Interviewer: The target is a CHAP domain-containing protein from Leuconostoc, possibly just one domain of it.

Its sequence: TATNGTEMTQNTDNTTNNSNGCSTNVAQGMGTSGAPVKEIPSAYKGKIKDTNFTATSSSNTYPFGQCTWYTYNRVQELGTPVENGLGNGADWGANAKARGYKTDTKPHVGWAVSFSQGADGAEPTYGHVAVVEAISDDKTHFLVSECNVVASGTGTVSFRELTAGQGVTFIQGK

The starting design, a 75-residue minibinder: KKFSVEELEEMLKKAQEFLDKGDATDEDYKAIEKEFAEMGISMAGNNKILTPEEMLEEMRGYHKNLQFMLEKAKQ

What is the site like?

Designer: Mostly loops. The target's Thr56 to Phe64 stretch runs from small polar residues into rings, and Gly85, Gly87, Asn88, Thr125, Tyr126 and the helical Trp69 also contribute. All structures and binding effects here are computed, not measured.

Interviewer: The binder's loop residue Ala44 rests against the target's Gly87. Is binding predicted to be weaker or stronger with Ala44Leu?

Designer: Much weaker. No reliable bound arrangement emerges. Leucine may be too bulky for the loop as it sits here, so we keep the starting design.

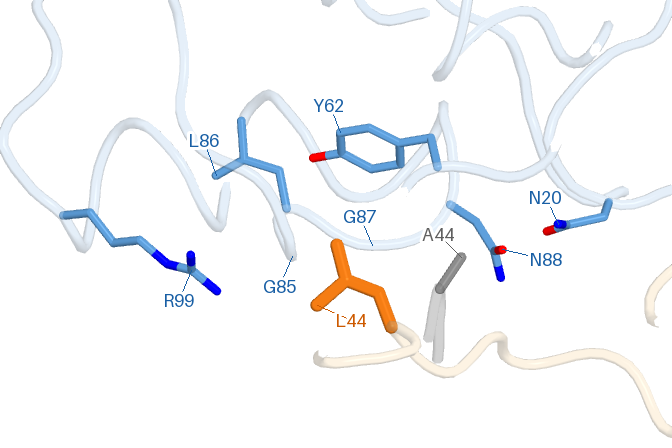
Ala44Leu near the target's Gly87 and Asn88, with the old side chain gray, the new one orange and target residues blue. Only one of the repeated predictions is pictured each time, with dashes for its possible hydrogen bonds; the text follows the consensus of the predictions, so the two can differ.

Interviewer: Lys72, in the binder's third helix, touches the target's Ser58. Is the Lys72Tyr variant expected to bind worse?

Designer: Yes, far worse, and its placement is uncertain. A stiff ring may suit this polar spot less than flexible lysine.

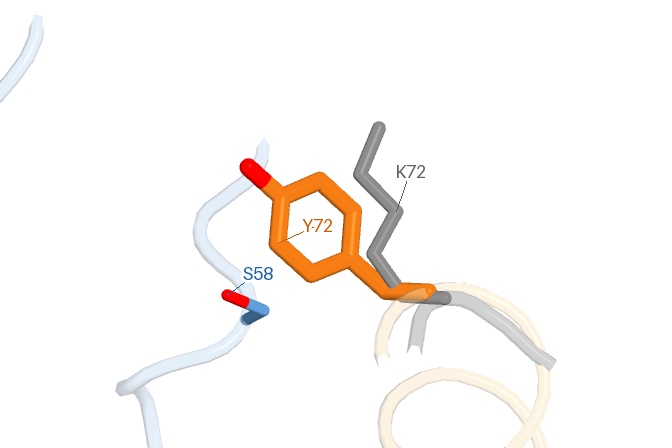
Lys72Tyr beside the target's Ser58.

Interviewer: Glu58, in the same helix, grazes the target's Asn20 and Pro63. Does Glu58Phe disrupt the modelled association?

Designer: Yes, severely, leaving no trustworthy complex. Such light contacts explain little, though a large hydrophobic ring may be hard to accommodate.

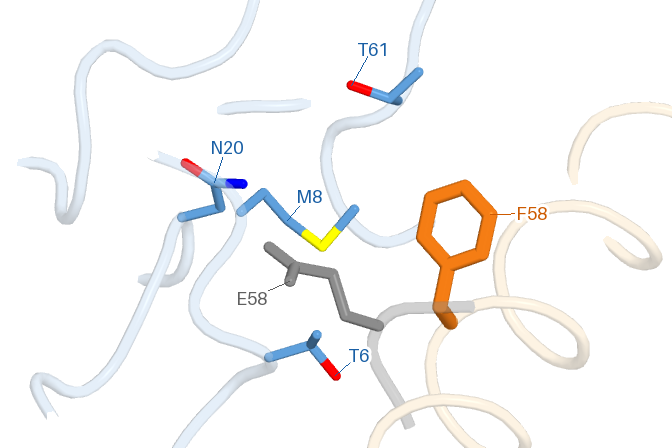
Glu58Phe with the target's Met8, Asn20 and Thr61.

Interviewer: The binder's loop residue Asn46 lies against the target's Tyr126, while Phe68 in the third helix has no steady partner. Does Asn46Asp + Phe68Lys improve or worsen predicted binding?

Designer: It worsens it greatly, with no dependable placement. A negative charge by the tyrosine ring could be costly, as could losing a hydrophobic side chain, but the effects can't be separated.

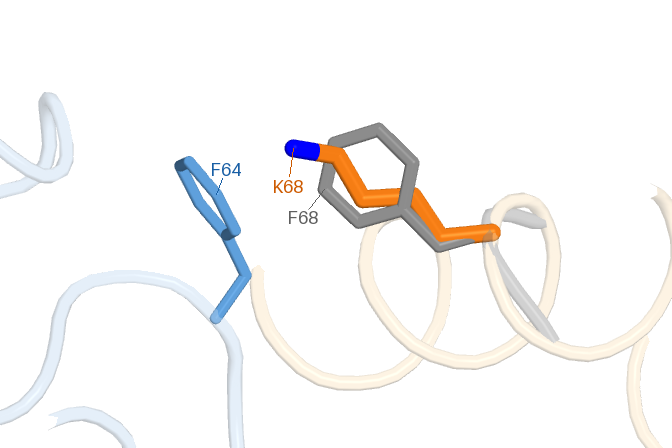
Phe68Lys near the target's Phe64.

Interviewer: Glu54, in the binder's third helix, makes no lasting target contact. Weaker or stronger in the prediction with Glu54Ile?

Designer: Stronger, making this the best design so far. Ile54 brushes the target's Ser19 and Tyr126, the binder shifts, and its Gly45 loses a backbone hydrogen bond to the target's Asn88. An uncharged side chain may sit more easily here, but the contacts don't clearly explain the gain.

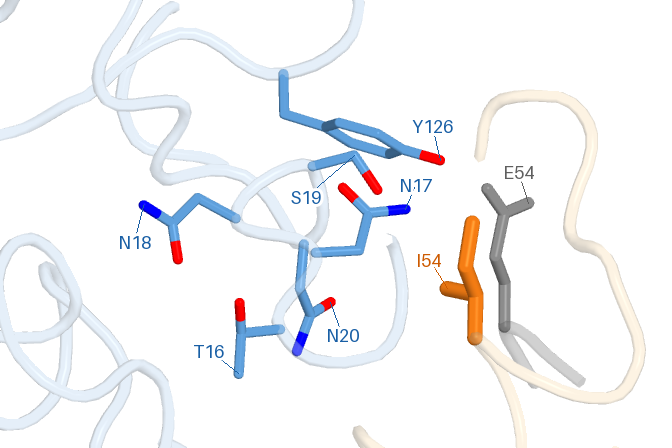
Ile54 from Glu54Ile, with the target's Ser19 and Tyr126.

Interviewer: Building on that, the binder's loop residue Ile41 leans on the target's Thr61. Is Ile41Val expected to bind worse?

Designer: Yes, worse, so isoleucine stays. Valine still reaches Thr61, but the binder's Lys72 loses the target's Ser58. Removing one carbon may subtly alter how the binder sits.

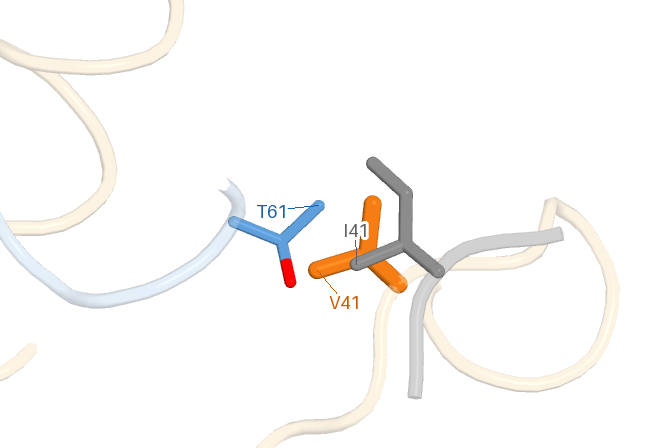
Ile41Val beside the target's Thr61.

Interviewer: Now Ile41Thr + Glu58Ala + Asn65Gly + Lys72Leu. Ile41, Glu58 and Lys72 touch the target's Thr61, Asn20 and Ser58, respectively. Asn65, in the third helix, contacts the target's Phe64 and hydrogen-bonds to its Trp69 and the backbone of its Asn60 and Tyr62. Is the predicted association disrupted?

Designer: Yes, badly; the binder finds no convincing position. Glycine can't make those side-chain bonds and tends to loosen helices, making it a suspect, but any of the four could contribute.

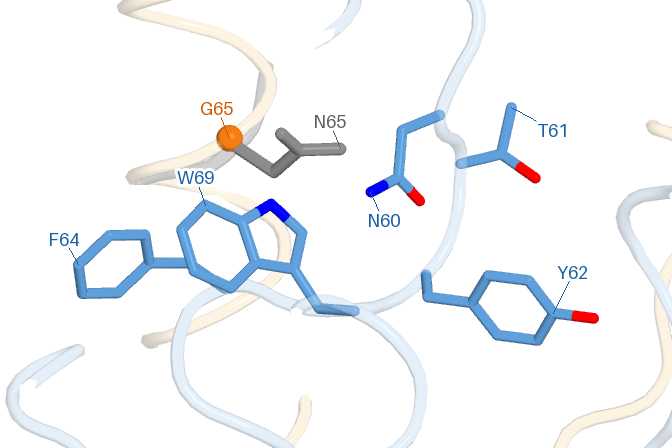
Asn65Gly among the target's Asn60, Tyr62, Phe64 and Trp69.

Interviewer: The binder's loop residue Ser42 just skims the target's Gly85. Can you tell me whether Ser42Glu improves or worsens modelled binding?

Designer: It improves it, and joins Ile54 in the best design so far. The binder shifts, and Glu42 sits more fully against Gly85, probably helped by its longer reach.

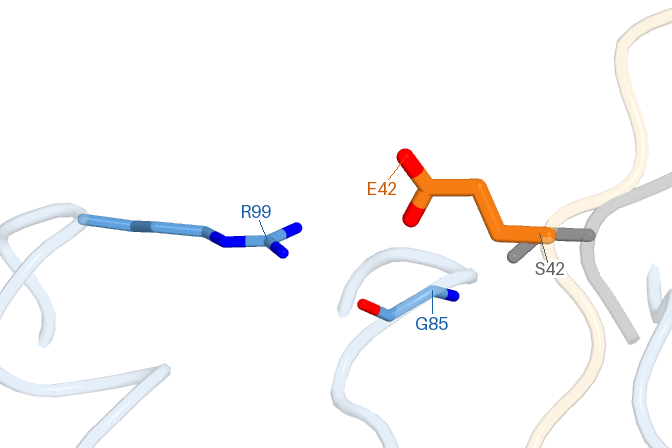
Ser42Glu with the target's Gly85 and Arg99.

Interviewer: Neither the binder's loop residue Asn47 nor its helical Gln67 holds a steady target contact. Is predicted binding weaker or stronger with Asn47Pro + Gln67Glu?

Designer: Stronger, and both carry forward. Neither new residue gains a steady partner, though the binder's Phe68 now meets the target's Ser58. Proline might stiffen the loop usefully, but the benefit can't be assigned to either edit.

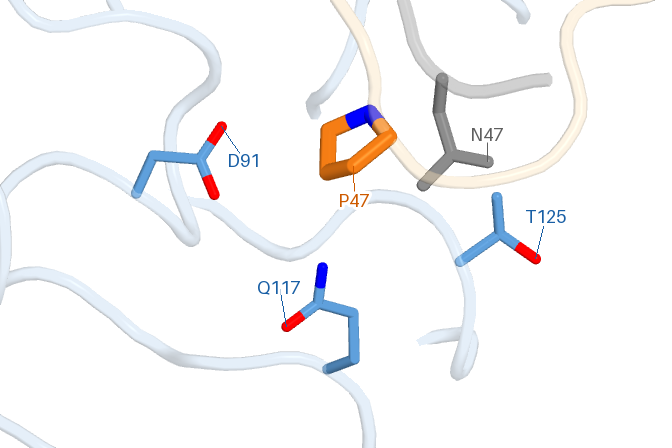
Asn47Pro near the target's Asp91, Gln117 and Thr125.

Interviewer: Take Glu53Asp + Tyr62Leu + Lys64Tyr + Asn65Tyr, all in the third helix. Glu53 has no regular partner, the binder's Tyr62 touches the target's Pro63, and Lys64 and Asn65 touch its Phe64, with Asn65 still bonding to the target backbone. Is this variant expected to bind worse?

Designer: Yes, far worse, without a credible docked structure. Tyrosine is unlikely to reproduce asparagine's compact hydrogen bonding. Both designs replacing Asn65 fare poorly, though neither isolates it.

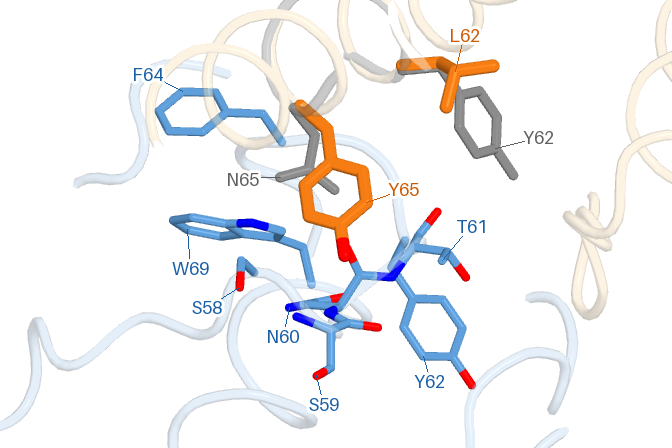
Asn65Tyr and Tyr62Leu with the target's Asn60, Tyr62, Phe64 and Trp69.

Interviewer: Next, Phe3His + Ala44Thr + Ile49Asn + Lys72Leu. Among the loop residues, Phe3 touches the target's Thr61, Ala44 its Gly87 and Asn88, and Ile49, lightly, its Thr125 and Tyr126. Lys72 meets the target's Ser58. Does this disrupt the computed association?

Designer: Yes, greatly, and the binder sits differently. His3 hydrogen-bonds to the target's Ser58, Thr44 and Leu72 only graze its Asn84 and Thr56, and Asn49 has no steady contact. The new bond apparently can't make up for the lost packing.

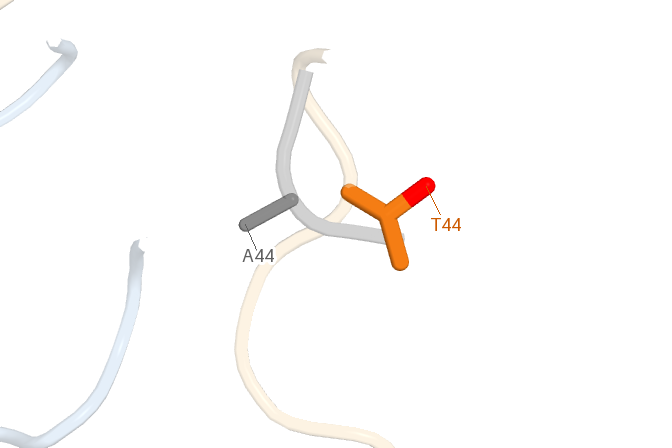
Ala44Thr, with the old binder overlaid on the new pose and no target residue close enough to draw.

Interviewer: Met11, in the binder's first helix, has no stable target contact, and Ala44 still touches the target's Gly87 and Asn88. Does Met11Leu + Ala44Leu improve or worsen predicted binding?

Designer: It improves it, giving the best design so far. Leu44 covers the target's Tyr62, Pro63, Gly87 and Asn88, with a backbone hydrogen bond to Asn88. The binder's Asn65 regains its bond to the target's Trp69, while Phe68 leaves the target's Ser58. Leu11 makes no steady contact.

Interviewer: Why does Ala44Leu fare differently this time?

Designer: The intervening shifts may have made room for leucine to reach those rings, or Leu11 may help from within the binder. An edit's value can depend on its surroundings.

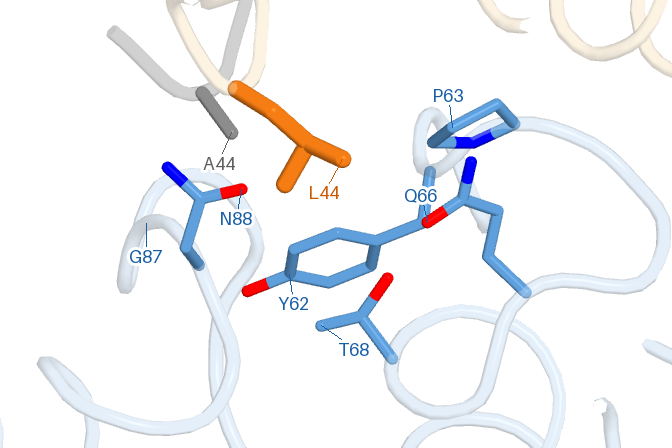
Ala44Leu among the target's Tyr62, Pro63, Gly87 and Asn88.

Interviewer: Consider Lys2Glu + Asn46His + Phe68Leu + Met69Leu. Lys2 has no steady partner, Asn46 touches and hydrogen-bonds to the target's Tyr126, and the helical Phe68 and Met69 contact its Thr56 and Ser58, respectively. Weaker or stronger, as modelled?

Designer: Stronger, so all four stay. Glu2 hydrogen-bonds to the target's Ser58, His46 keeps both interactions with its Tyr126, Leu68 meets its Phe64, and Leu69 retains its Ser58. The binder's Pro47 and Asn65 gain packing against the target's Thr125 and Trp69, and Lys72 bonds to the target's Thr56 backbone. The fit seems closer overall, with no single edit earning the credit.

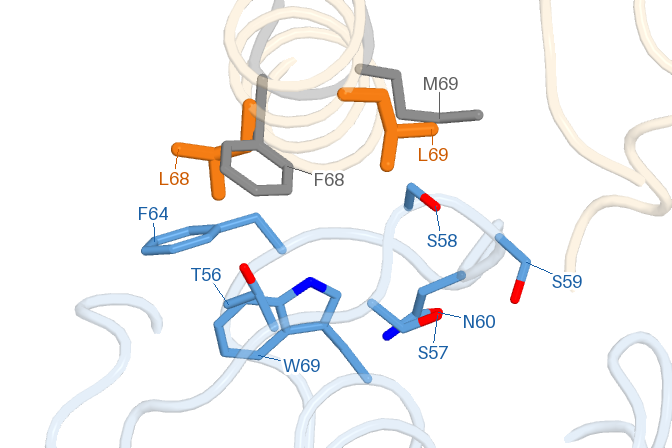
Met69Leu and Phe68Leu with the target's Thr56, Ser58, Phe64 and Trp69.

Interviewer: The binder's Phe3 rests on the target's Thr61, and Glu42 on its Gly85. Is Phe3Asp + Glu42Lys expected to bind worse?

Designer: Yes, much worse, with no reliable complex. Losing the ring could hurt, as could reversing a charge near the target's Arg99.

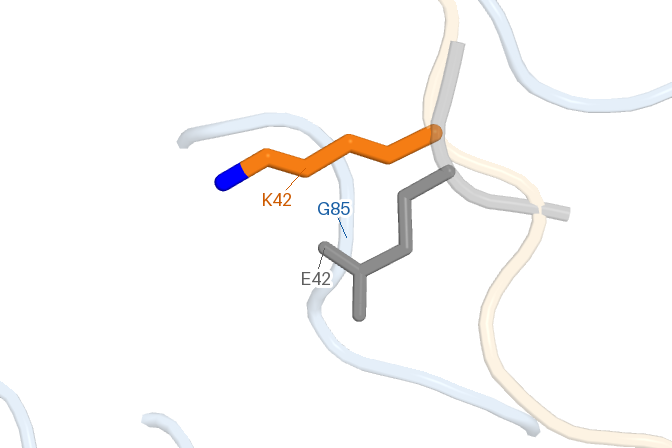
Glu42Lys beside the target's Gly85.

Interviewer: The binder's Lys64 lies along the target's Phe64, and Leu69 against its Ser58. Does Lys64Glu + Leu69Glu disrupt the predicted association?

Designer: Yes, severely, and the placement becomes uncertain. Lysine's long chain and positive charge can suit an aromatic face, whereas two carboxylates may be costly to shield from water. Either edit could be responsible.

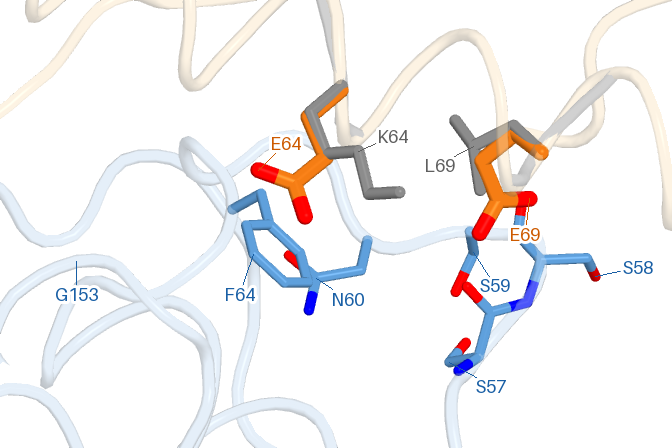
Leu69Glu and Lys64Glu near the target's Ser58 and Phe64.

Interviewer: Which design is best overall?

Designer: The one carrying Lys2Glu + Met11Leu + Ser42Glu + Ala44Leu + Asn46His + Asn47Pro + Glu54Ile + Gln67Glu + Phe68Leu + Met69Leu. It is predicted to bind far better than the start, with a confidently modelled interface.

Its sequence: KEFSVEELEELLKKAQEFLDKGDATDEDYKAIEKEFAEMGIEMLGHPKILTPEIMLEEMRGYHKNLELLLEKAKQ

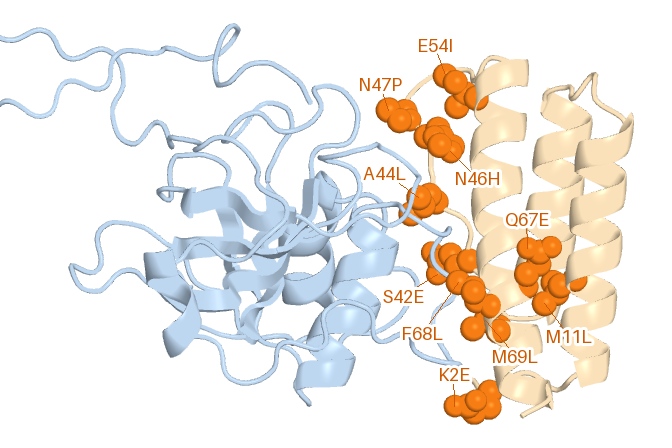
The final complex, with the target pale blue, the binder pale orange and side chains that differ from the start as orange spheres.

Interviewer: So what does this target want from a binder?

Designer: The predictions favor a helix against the target's Phe64, with the binder's Gly61 bonding backbone to backbone, Lys64 and Leu68 against the ring, and Tyr62 on the target's Pro63. A compact hydrogen-bonding Asn65 reaches the target's backbone and Trp69. Around the target's Ser58, they favor polar Glu2 and flexible Lys72 alongside Leu69, and at its Thr61, hydrophobic Phe3 and Ile41.

In the binder's long loop, they favor Glu42 by the target's Gly85, His46 and Pro47 by its Tyr126, and Leu44 over its Tyr62 and Pro63, provided the surroundings allow it. Uncharged isoleucine is preferred to glutamate at binder position 54.

They disfavor shortening Ile41 or placing the tested aromatic rings at binder positions 58 and 72. Less certainly, since these edits come in groups, they argue against replacing Asn65 or Phe3, reversing the charge at 42, or putting acids at 46, 64 and 69.